# Tuning an antibody Fv against the RGS12 domain

The target was the RGS domain of human regulator of G-protein signaling 12.

Target sequence: SFERLLQDPVGVRYFSDFLRKEFSEENILFWQACEYFNHVPAHDKKELSYRAREIFSKFLCSKATTPVNIDSQAQLADDVLRAPHPDMFKEQQLQIFNLMKFDSYTRFLKSPLYQECI

Starting Fv: VH: EVQLVQSGAEVKKPGASVKVSCKASGYTSDKVYVHWVRQAPGQGLEWIGGILPIFSYTKYRQKFQGRVTMTADTSTSTVYMELSSLRSEDTAVYYCARGPESDDDGIIQLYLEVWGQGTLVTVSS VL: DVQVTQSPSSLSASVGDRVTITCRSSQSLLDVEGDSLLSWYLHKPGKAPQLLIYEASTRASGVPDRFSGSGSGTDFTLTISSLQPEDFATYYCMQYFTALLTFGQGTKVEIK

Co-folded model of the target and the binder:
């Protein structure tokens, strides 16, 4: 399953290579950054603030260097950075997870890279 | 029966932007890619990019990255392509095209089954 | 990036002739189910392109059986068994093995 693929470091490496060849690697990078962020303790305000700004500036703001596609109802305003919390990106992460599962994963399963992975 | 109907011809000056629409009539799905392909005079077909409307997910050919924006309005079954900073070499007929409906396994096919009639964009001083 | 190259760039033929166009991919287009993800299109001036063949050899709905596709992996052929007056057009192959779609440069079929 896609969920198990994302838990397997070898599987993630092969899937990331597939995404890179399709110029959609931003999706897995974003997902992984959010996964790390979700596990930052809520009391660790310095780490939360640092990671939230990194994720926002790299993937989510209007001038992001590696933007991901988030629909308008899930967009975050930059003022959420004033009071970050560990689940602030969960809706966006889920949206990108579903995109990868629906689109890239289905093609990956038919790819030679997947055949090499199993 | 699905048909793709595009907006009319455009004449633009260099540096301007153009936005072309592509409306699906009849049965429609937001779970198939809609692609944009152009043909400049004397040239072959050139893929510009595509959009998967259900997720507003876009992919663009690198040479257009930064100048092209594709959007979708699923409530009207319409996708749009906007090309900015126009140059004379952007003069072309622009086509939208979509793939077939997903098969029973939910796999998205990327070949171009249905095509719009084309929109001539002329960029001249 | 996956590139596809057509040969010839143009050809002249008469009605009734057998016409063969080739398409070569820079990498294999074969998926694990044995399908080659290559399609062929017909394009006439002033008209929209028309899908002829997908999965290298499967004719699209409504396409006459004089059009056939063959090949696998990297080398593909479109054959028109008996050229008709409406077949004078430019033909394109396109790989869709990756989501970054790539067309061949086209083959113009002209009346002799």
């Amino acid at each position: 399953s896609f969920e198990r693929l994302l838990q397997d470091p070898v599987g993630v490496r092969y899937f990331s290579d597939f995404l890179r060849k399709e110029f959609s690697e931003e999706n897995i990078l974003f997902w992984q950054a959010c996964e790390y962020f979700n596990h930052v303790p809520a009391h660790d305000k310095k780490e939360l603030s640092y990671r939230a700004r990194e994720i926002f500036s790299k993937f989510l703001c209007s001038k992001a260097t590696t933007p991901v596609n988030i629909d308008s109802q899930a967009q975050l305003a930059d003022d959420v950075l004033r009071a970050p919390h560990p689940d602030m990106f969960k809706e966006q992460q889920l949206q990108i997870f579903n995109l990868m599962k629906f689109d890239s994963y289905t093609r990956f399963l038919k790819s030679p890279l997947y055949q090499e992975c199993i | 029966e699905v048909q793709l109907v595009q907006s009319g011809a455009e004449v633009k000056k260099p540096g301007a932007s153009v936005k072309v629409s592509c409306k699906a009539s009849g049965y429609t799905s937001d779970k198939v890619y809609v692609h944009w392909v152009r043909q400049a005079p004397g040239q072959g077909l050139e893929w510009i990019g595509g959009i998967l409307p259900i997720f507003s997910y876009t992919k663009y050919r690198q040479k257009f990255q930064g100048r092209v924006t594709m959007t979708a309005d699923t409530s009207t079954s319409t996708v749009y392509m906007e090309l900015s900073s126009l140059r004379s070499e952007d003069t072309a007929v622009y086509y939208c095209a979509r793939g077939p409906e997903s098969d029973d396994d939910g796999i998205i096919q990327l070949y171009l089954e249905v095509w719009g009639q084309g929109t001539l964009v002329t960029v001249s001083s | 990036d996956v590139q596809v190259t057509q040969s010839p760039s143009s050809l002249s033929a008469s009605v009734g002739d057998r016409v063969t166009i080739t398409c070569r991919s820079s990498q294999s287009l074969l998926d694990v189910e044995g399908d080659s993800l290559l399609s062929w299109y017909l394009h006439k001036p002033g008209k929209a392109p028309q899908l002829l063949i997908y999965e290298a050899s499967t004719r699209a709905s409504g396409v006459p059986d004089r059009f056939s596709g063959s090949g696998s992996g990297t080398d593909f052929t479109l054959t028109i068994s008996s050229l008709q007056p409406e077949d004078f057009a430019t033909y394109y192959c396109m790989q869709y093995f990756t989501a970054l779609l790539t067309f061949g440069q086209g083959t113009k079929v002209e009346i002799k």

The site was largely helical, taking in K21 to N27, the loop residue N69, and parts of the stretch from Q95 to Q115. Target residues have no prefix, while H: and L: mark the binder's heavy and light chains, each numbered sequentially. All structures and outcomes were computed, so statements about binding describe modelled interface quality, untested by experiment.

Each mutant was built on and compared with the baseline, the best design up to that point.

## 1. L:L100F

L:L100F was predicted to bind far more weakly. The CDR-L3 leucine had rested against E22 and F23, and the mutant could not be placed reliably. The aromatic ring may have been too bulky there.

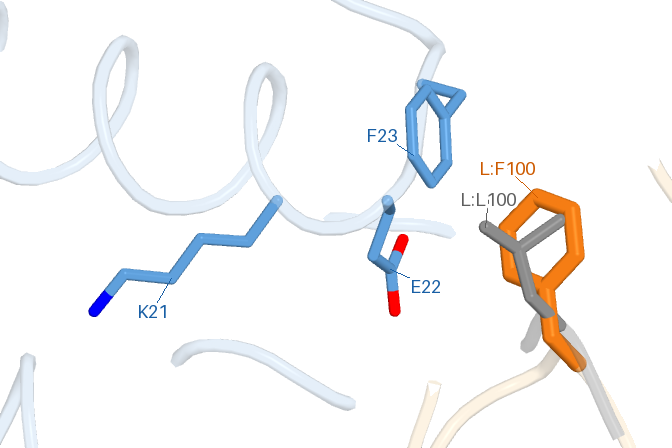
L:L100F near K21, E22 and F23, with the old side chain gray, the new one orange and target residues blue. These views use one predicted model apiece and draw its polar contacts as dashes; only those that persist from model to model count as bonds in the text.

## 2. L:V32L

L:V32L was inferior by the score. In CDR-L1, valine had touched K110 and Q115 and made a backbone-to-backbone hydrogen bond with K110. Leucine gave no dependable pose, perhaps because its longer side chain hindered that close approach.

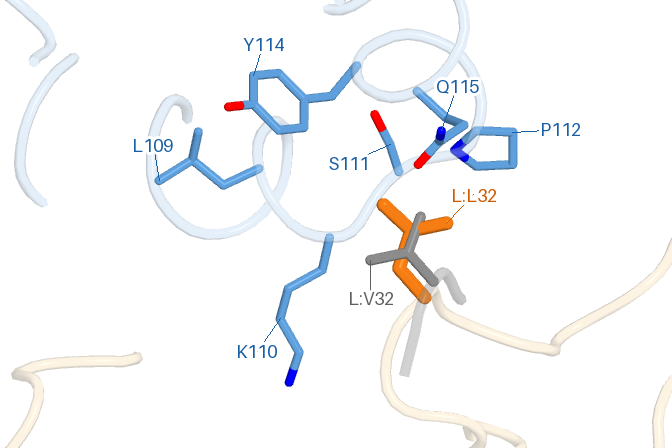
L:V32L beside K110, S111, P112 and Q115.

## 3. H:Y57I + L:E33D

H:Y57I + L:E33D was expected to reduce affinity sharply. The CDR-H2 tyrosine had lain against N69 and L99, while the CDR-L1 glutamate had formed a salt bridge with K110. The new pose was uncertain. Losing the ring, shortening the acid, or both could have been responsible.

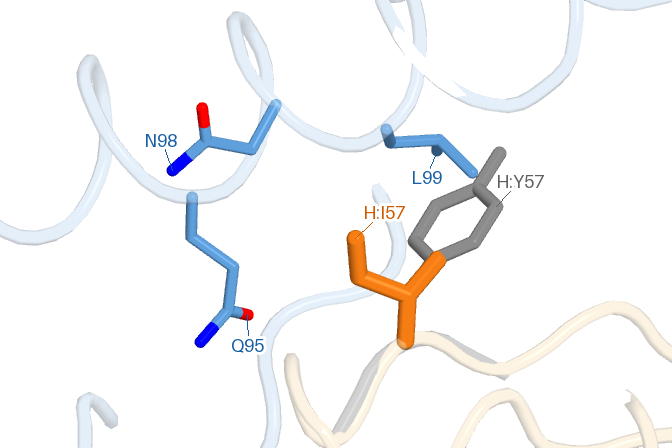
H:Y57I near Q95, N98 and L99, with the old binder laid onto the new pose.

## 4. L:T98N

L:T98N was slightly superior by the score and became the baseline. Threonine in CDR-L3 had only grazed E22, and asparagine brushed both K21 and E22. An amide plausibly suited this charged patch, though such faint contacts explained little.

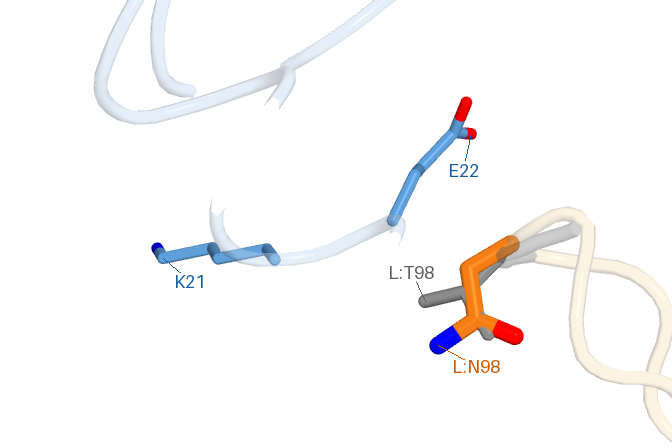
L:T98N beside K21 and E22.

## 5. H:I107T + L:V32T

H:I107T + L:V32T was predicted to bind more tightly, and both replacements were carried forward. The old side chains had offered K110 only nonpolar contact. In CDR-H3, H:T107 kept that contact, added a hydrogen bond to K110 and touched T106. L:T32 retained the backbone pairing, added a hydrogen bond to the K110 backbone and contacted S111.

Elsewhere, H:D103 and H:D105 gained salt bridges with K110, and the H:I108 backbone bonded to T106. Threonine's compact branched shape and hydroxyl likely suited this polar region, but neither replacement could be credited alone.

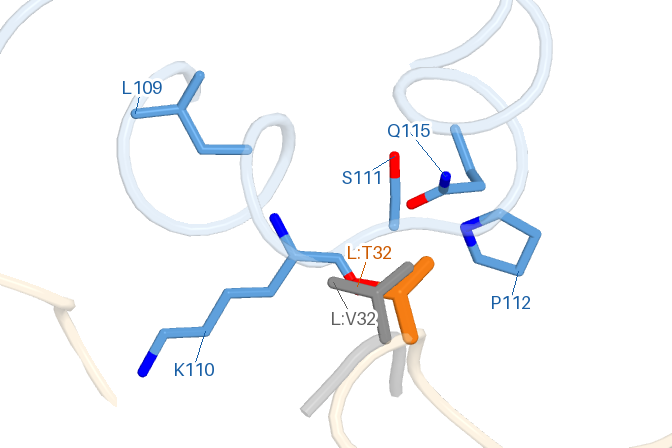
L:V32T with K110, S111, P112 and Q115.

## 6. H:L110H

By the score, H:L110H was far inferior. The CDR-H3 leucine had leaned on R107, which histidine scarcely reached. Both heavy-chain salt bridges to K110 vanished, and the backbone bond to T106 moved from H:I108 to H:G106. The more polar ring may have shifted the loop unfavorably.

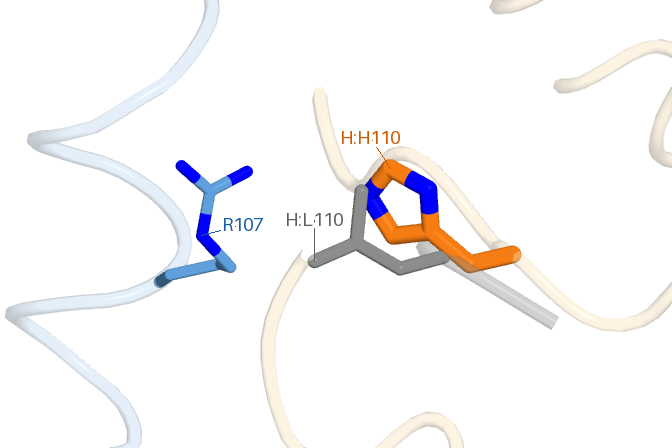
H:L110H next to R107.

## 7. L:F97L

L:F97L left predicted affinity about the same and was not kept. Both side chains merely skimmed E22 from CDR-L3, suggesting that the ring contributed little. Gains elsewhere, including a salt bridge from H:K59 to E26, may have balanced lost hydrogen bonds to N69 and R107.

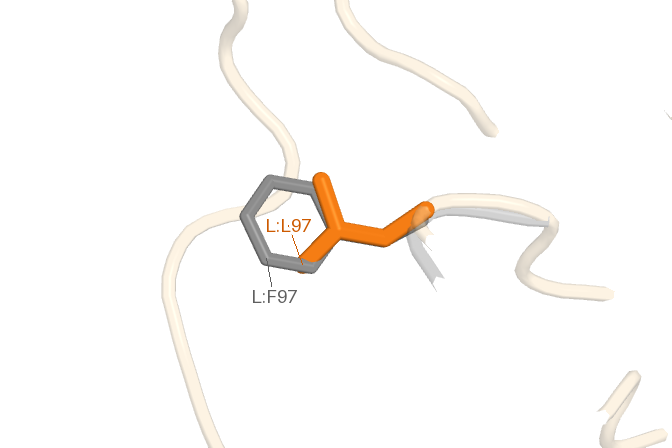
L:F97L, with no target residue close enough to draw.

## 8. H:Y33S

H:Y33S was roughly level by the score, so the baseline stood. The CDR-H1 tyrosine had packed against and hydrogen-bonded to the target's D103. Serine made no lasting contact, and the binder adopted a different pose, so the tie did not show that tyrosine was dispensable in the original one.

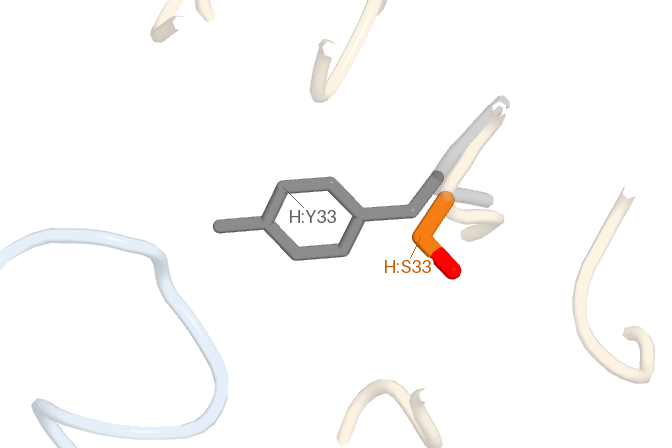
H:Y33S, with the old binder laid onto the new pose and no target residue near enough to draw.

## 9. H:K31M

Weaker binding was predicted for H:K31M. The CDR-H1 lysine had lain against F102, whereas methionine hardly met it. H:L52 and H:I108 also lost their contacts with F102. This wider loss of packing around the ring may have outweighed new contacts with the target's D71 and D103.

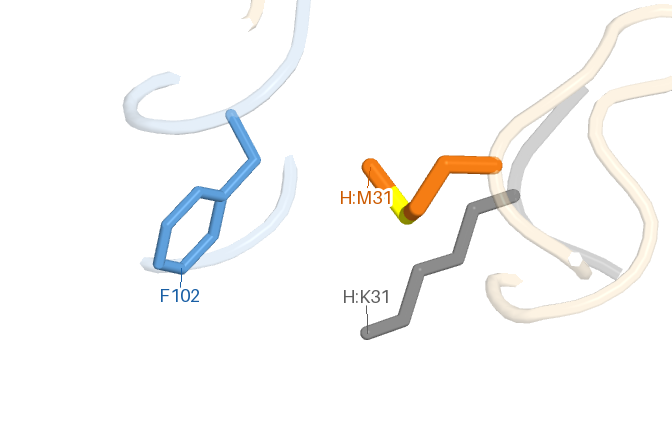
H:K31M beside F102.

## 10. H:D104E

H:D104E was probably inferior by the score. Neither acid held a steady target contact from this CDR-H3 position, and H:K59 gained a salt bridge with E26. The contacts did not explain the result.

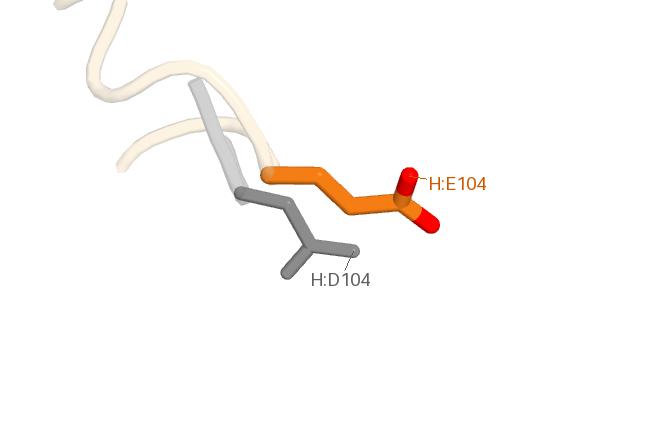
H:D104E, with no target residue within drawing distance.

## 11. H:Y57S + L:T32E

H:Y57S + L:T32E was expected to reduce affinity greatly. Serine still touched L99 but gave up the tyrosine's contact with N69. Glutamate kept the backbone pairing with K110 and reached P112 and Q115, but lost threonine's additional hydrogen bond. H:K31 and H:L52 also came away from F102, and H:T58 lost its bond to N69. Either replacement could have driven the decline.

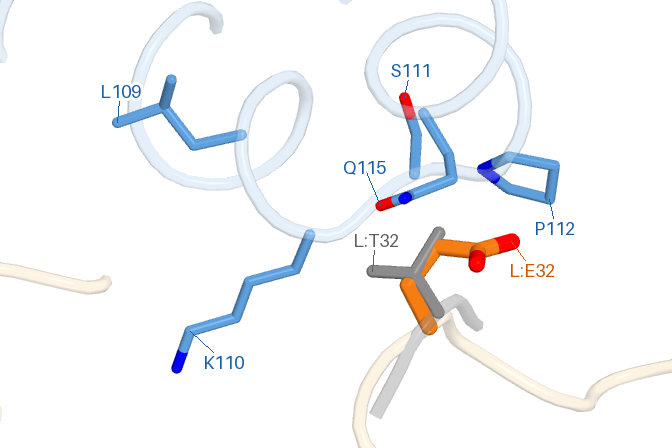
L:T32E alongside K110, S111, P112 and Q115.

## 12. L:A99P

L:A99P was expected to enhance affinity and joined the baseline. Proline sat against E22 as alanine had, while neighboring L:N98 gained a hydrogen bond to the K21 backbone. Because proline restricts backbone motion, it may have held CDR-L3 in a suitable shape. Meanwhile, H:I108 gained contact with the target's D103 but lost backbone bonds to T106 and R107, and H:L110 stopped packing against R107.

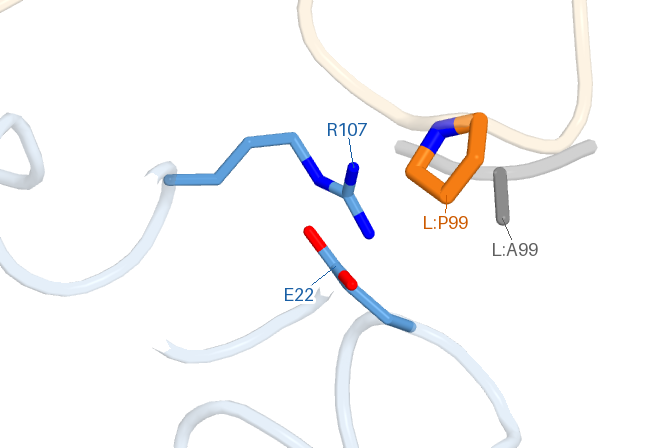
L:A99P with E22 and R107.

## 13. H:K31L + H:T58N

H:K31L + H:T58N was predicted to bind about as tightly as the baseline and was not adopted. Leucine made only glancing contact with F102, where lysine had packed, and both residues at H:58 just brushed N69. H:S56 lost its backbone bond to N69, while contacts with D71, E26 and R107 appeared and may have compensated. Loosening the contact between H:31 and F102 was therefore not always accompanied by a penalty.

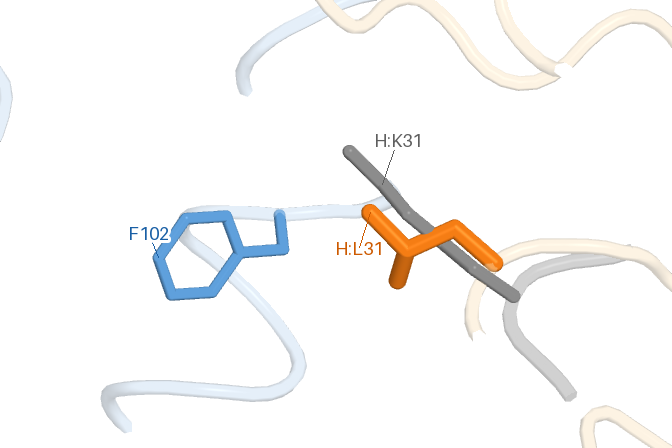
H:K31L near F102.

## 14. H:L52R

Much weaker binding was predicted for H:L52R. The CDR-H2 leucine had nestled against the target's D103, and arginine yielded no trustworthy pose. Although arginine can pair with aspartate, there may have been too little room for a long, charged side chain.

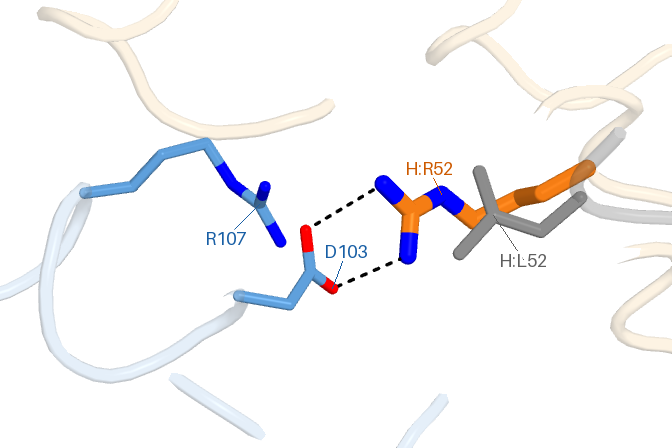
H:L52R near the target's D103 and R107, with the old binder laid onto the new pose.

## What the predictions favored

The best design was mutant 12, carrying H:I107T + L:V32T + L:T98N + L:A99P. It was far superior to the start by the score, and its interface was modelled with moderate confidence.

Final Fv: VH: EVQLVQSGAEVKKPGASVKVSCKASGYTSDKVYVHWVRQAPGQGLEWIGGILPIFSYTKYRQKFQGRVTMTADTSTSTVYMELSSLRSEDTAVYYCARGPESDDDGTIQLYLEVWGQGTLVTVSS VL: DVQVTQSPSSLSASVGDRVTITCRSSQSLLDTEGDSLLSWYLHKPGKAPQLLIYEASTRASGVPDRFSGSGSGTDFTLTISSLQPEDFATYYCMQYFNPLLTFGQGTKVEIK

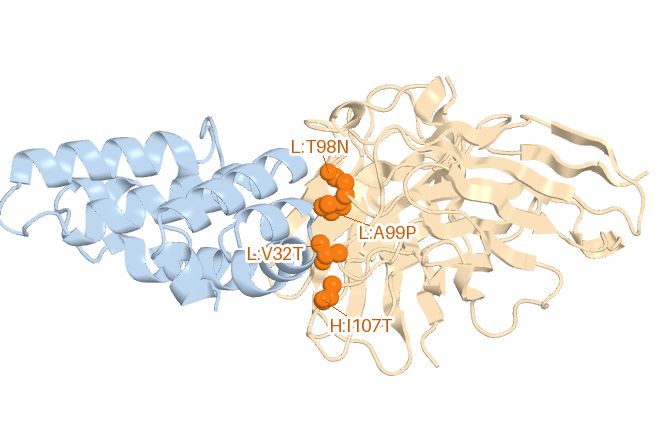
The final complex, with the target pale blue, the binder pale orange and side chains that differ from the start as orange spheres.

Around K110, the predictions favored polar partners: threonines at H:107 and L:32, introduced together, and acids at H:103, H:105 and L:33. The surface spanning L99, F102 and D103 was met mainly by aromatic and aliphatic side chains from H:Y33, H:L52, H:F55, H:Y57 and H:I108, with H:K31 against F102 and the H:S56 backbone bonded to nearby N69. Along K21 to F23, the preferred CDR-L3 combined an amide at L:98, proline at L:99 and leucine at L:100.

The predictions argued against extra bulk at L:32 or L:100, arginine at H:52, histidine at H:110 and methionine at H:31. Shrinking H:Y57 or L:E33 also looked risky, although neither was tested alone.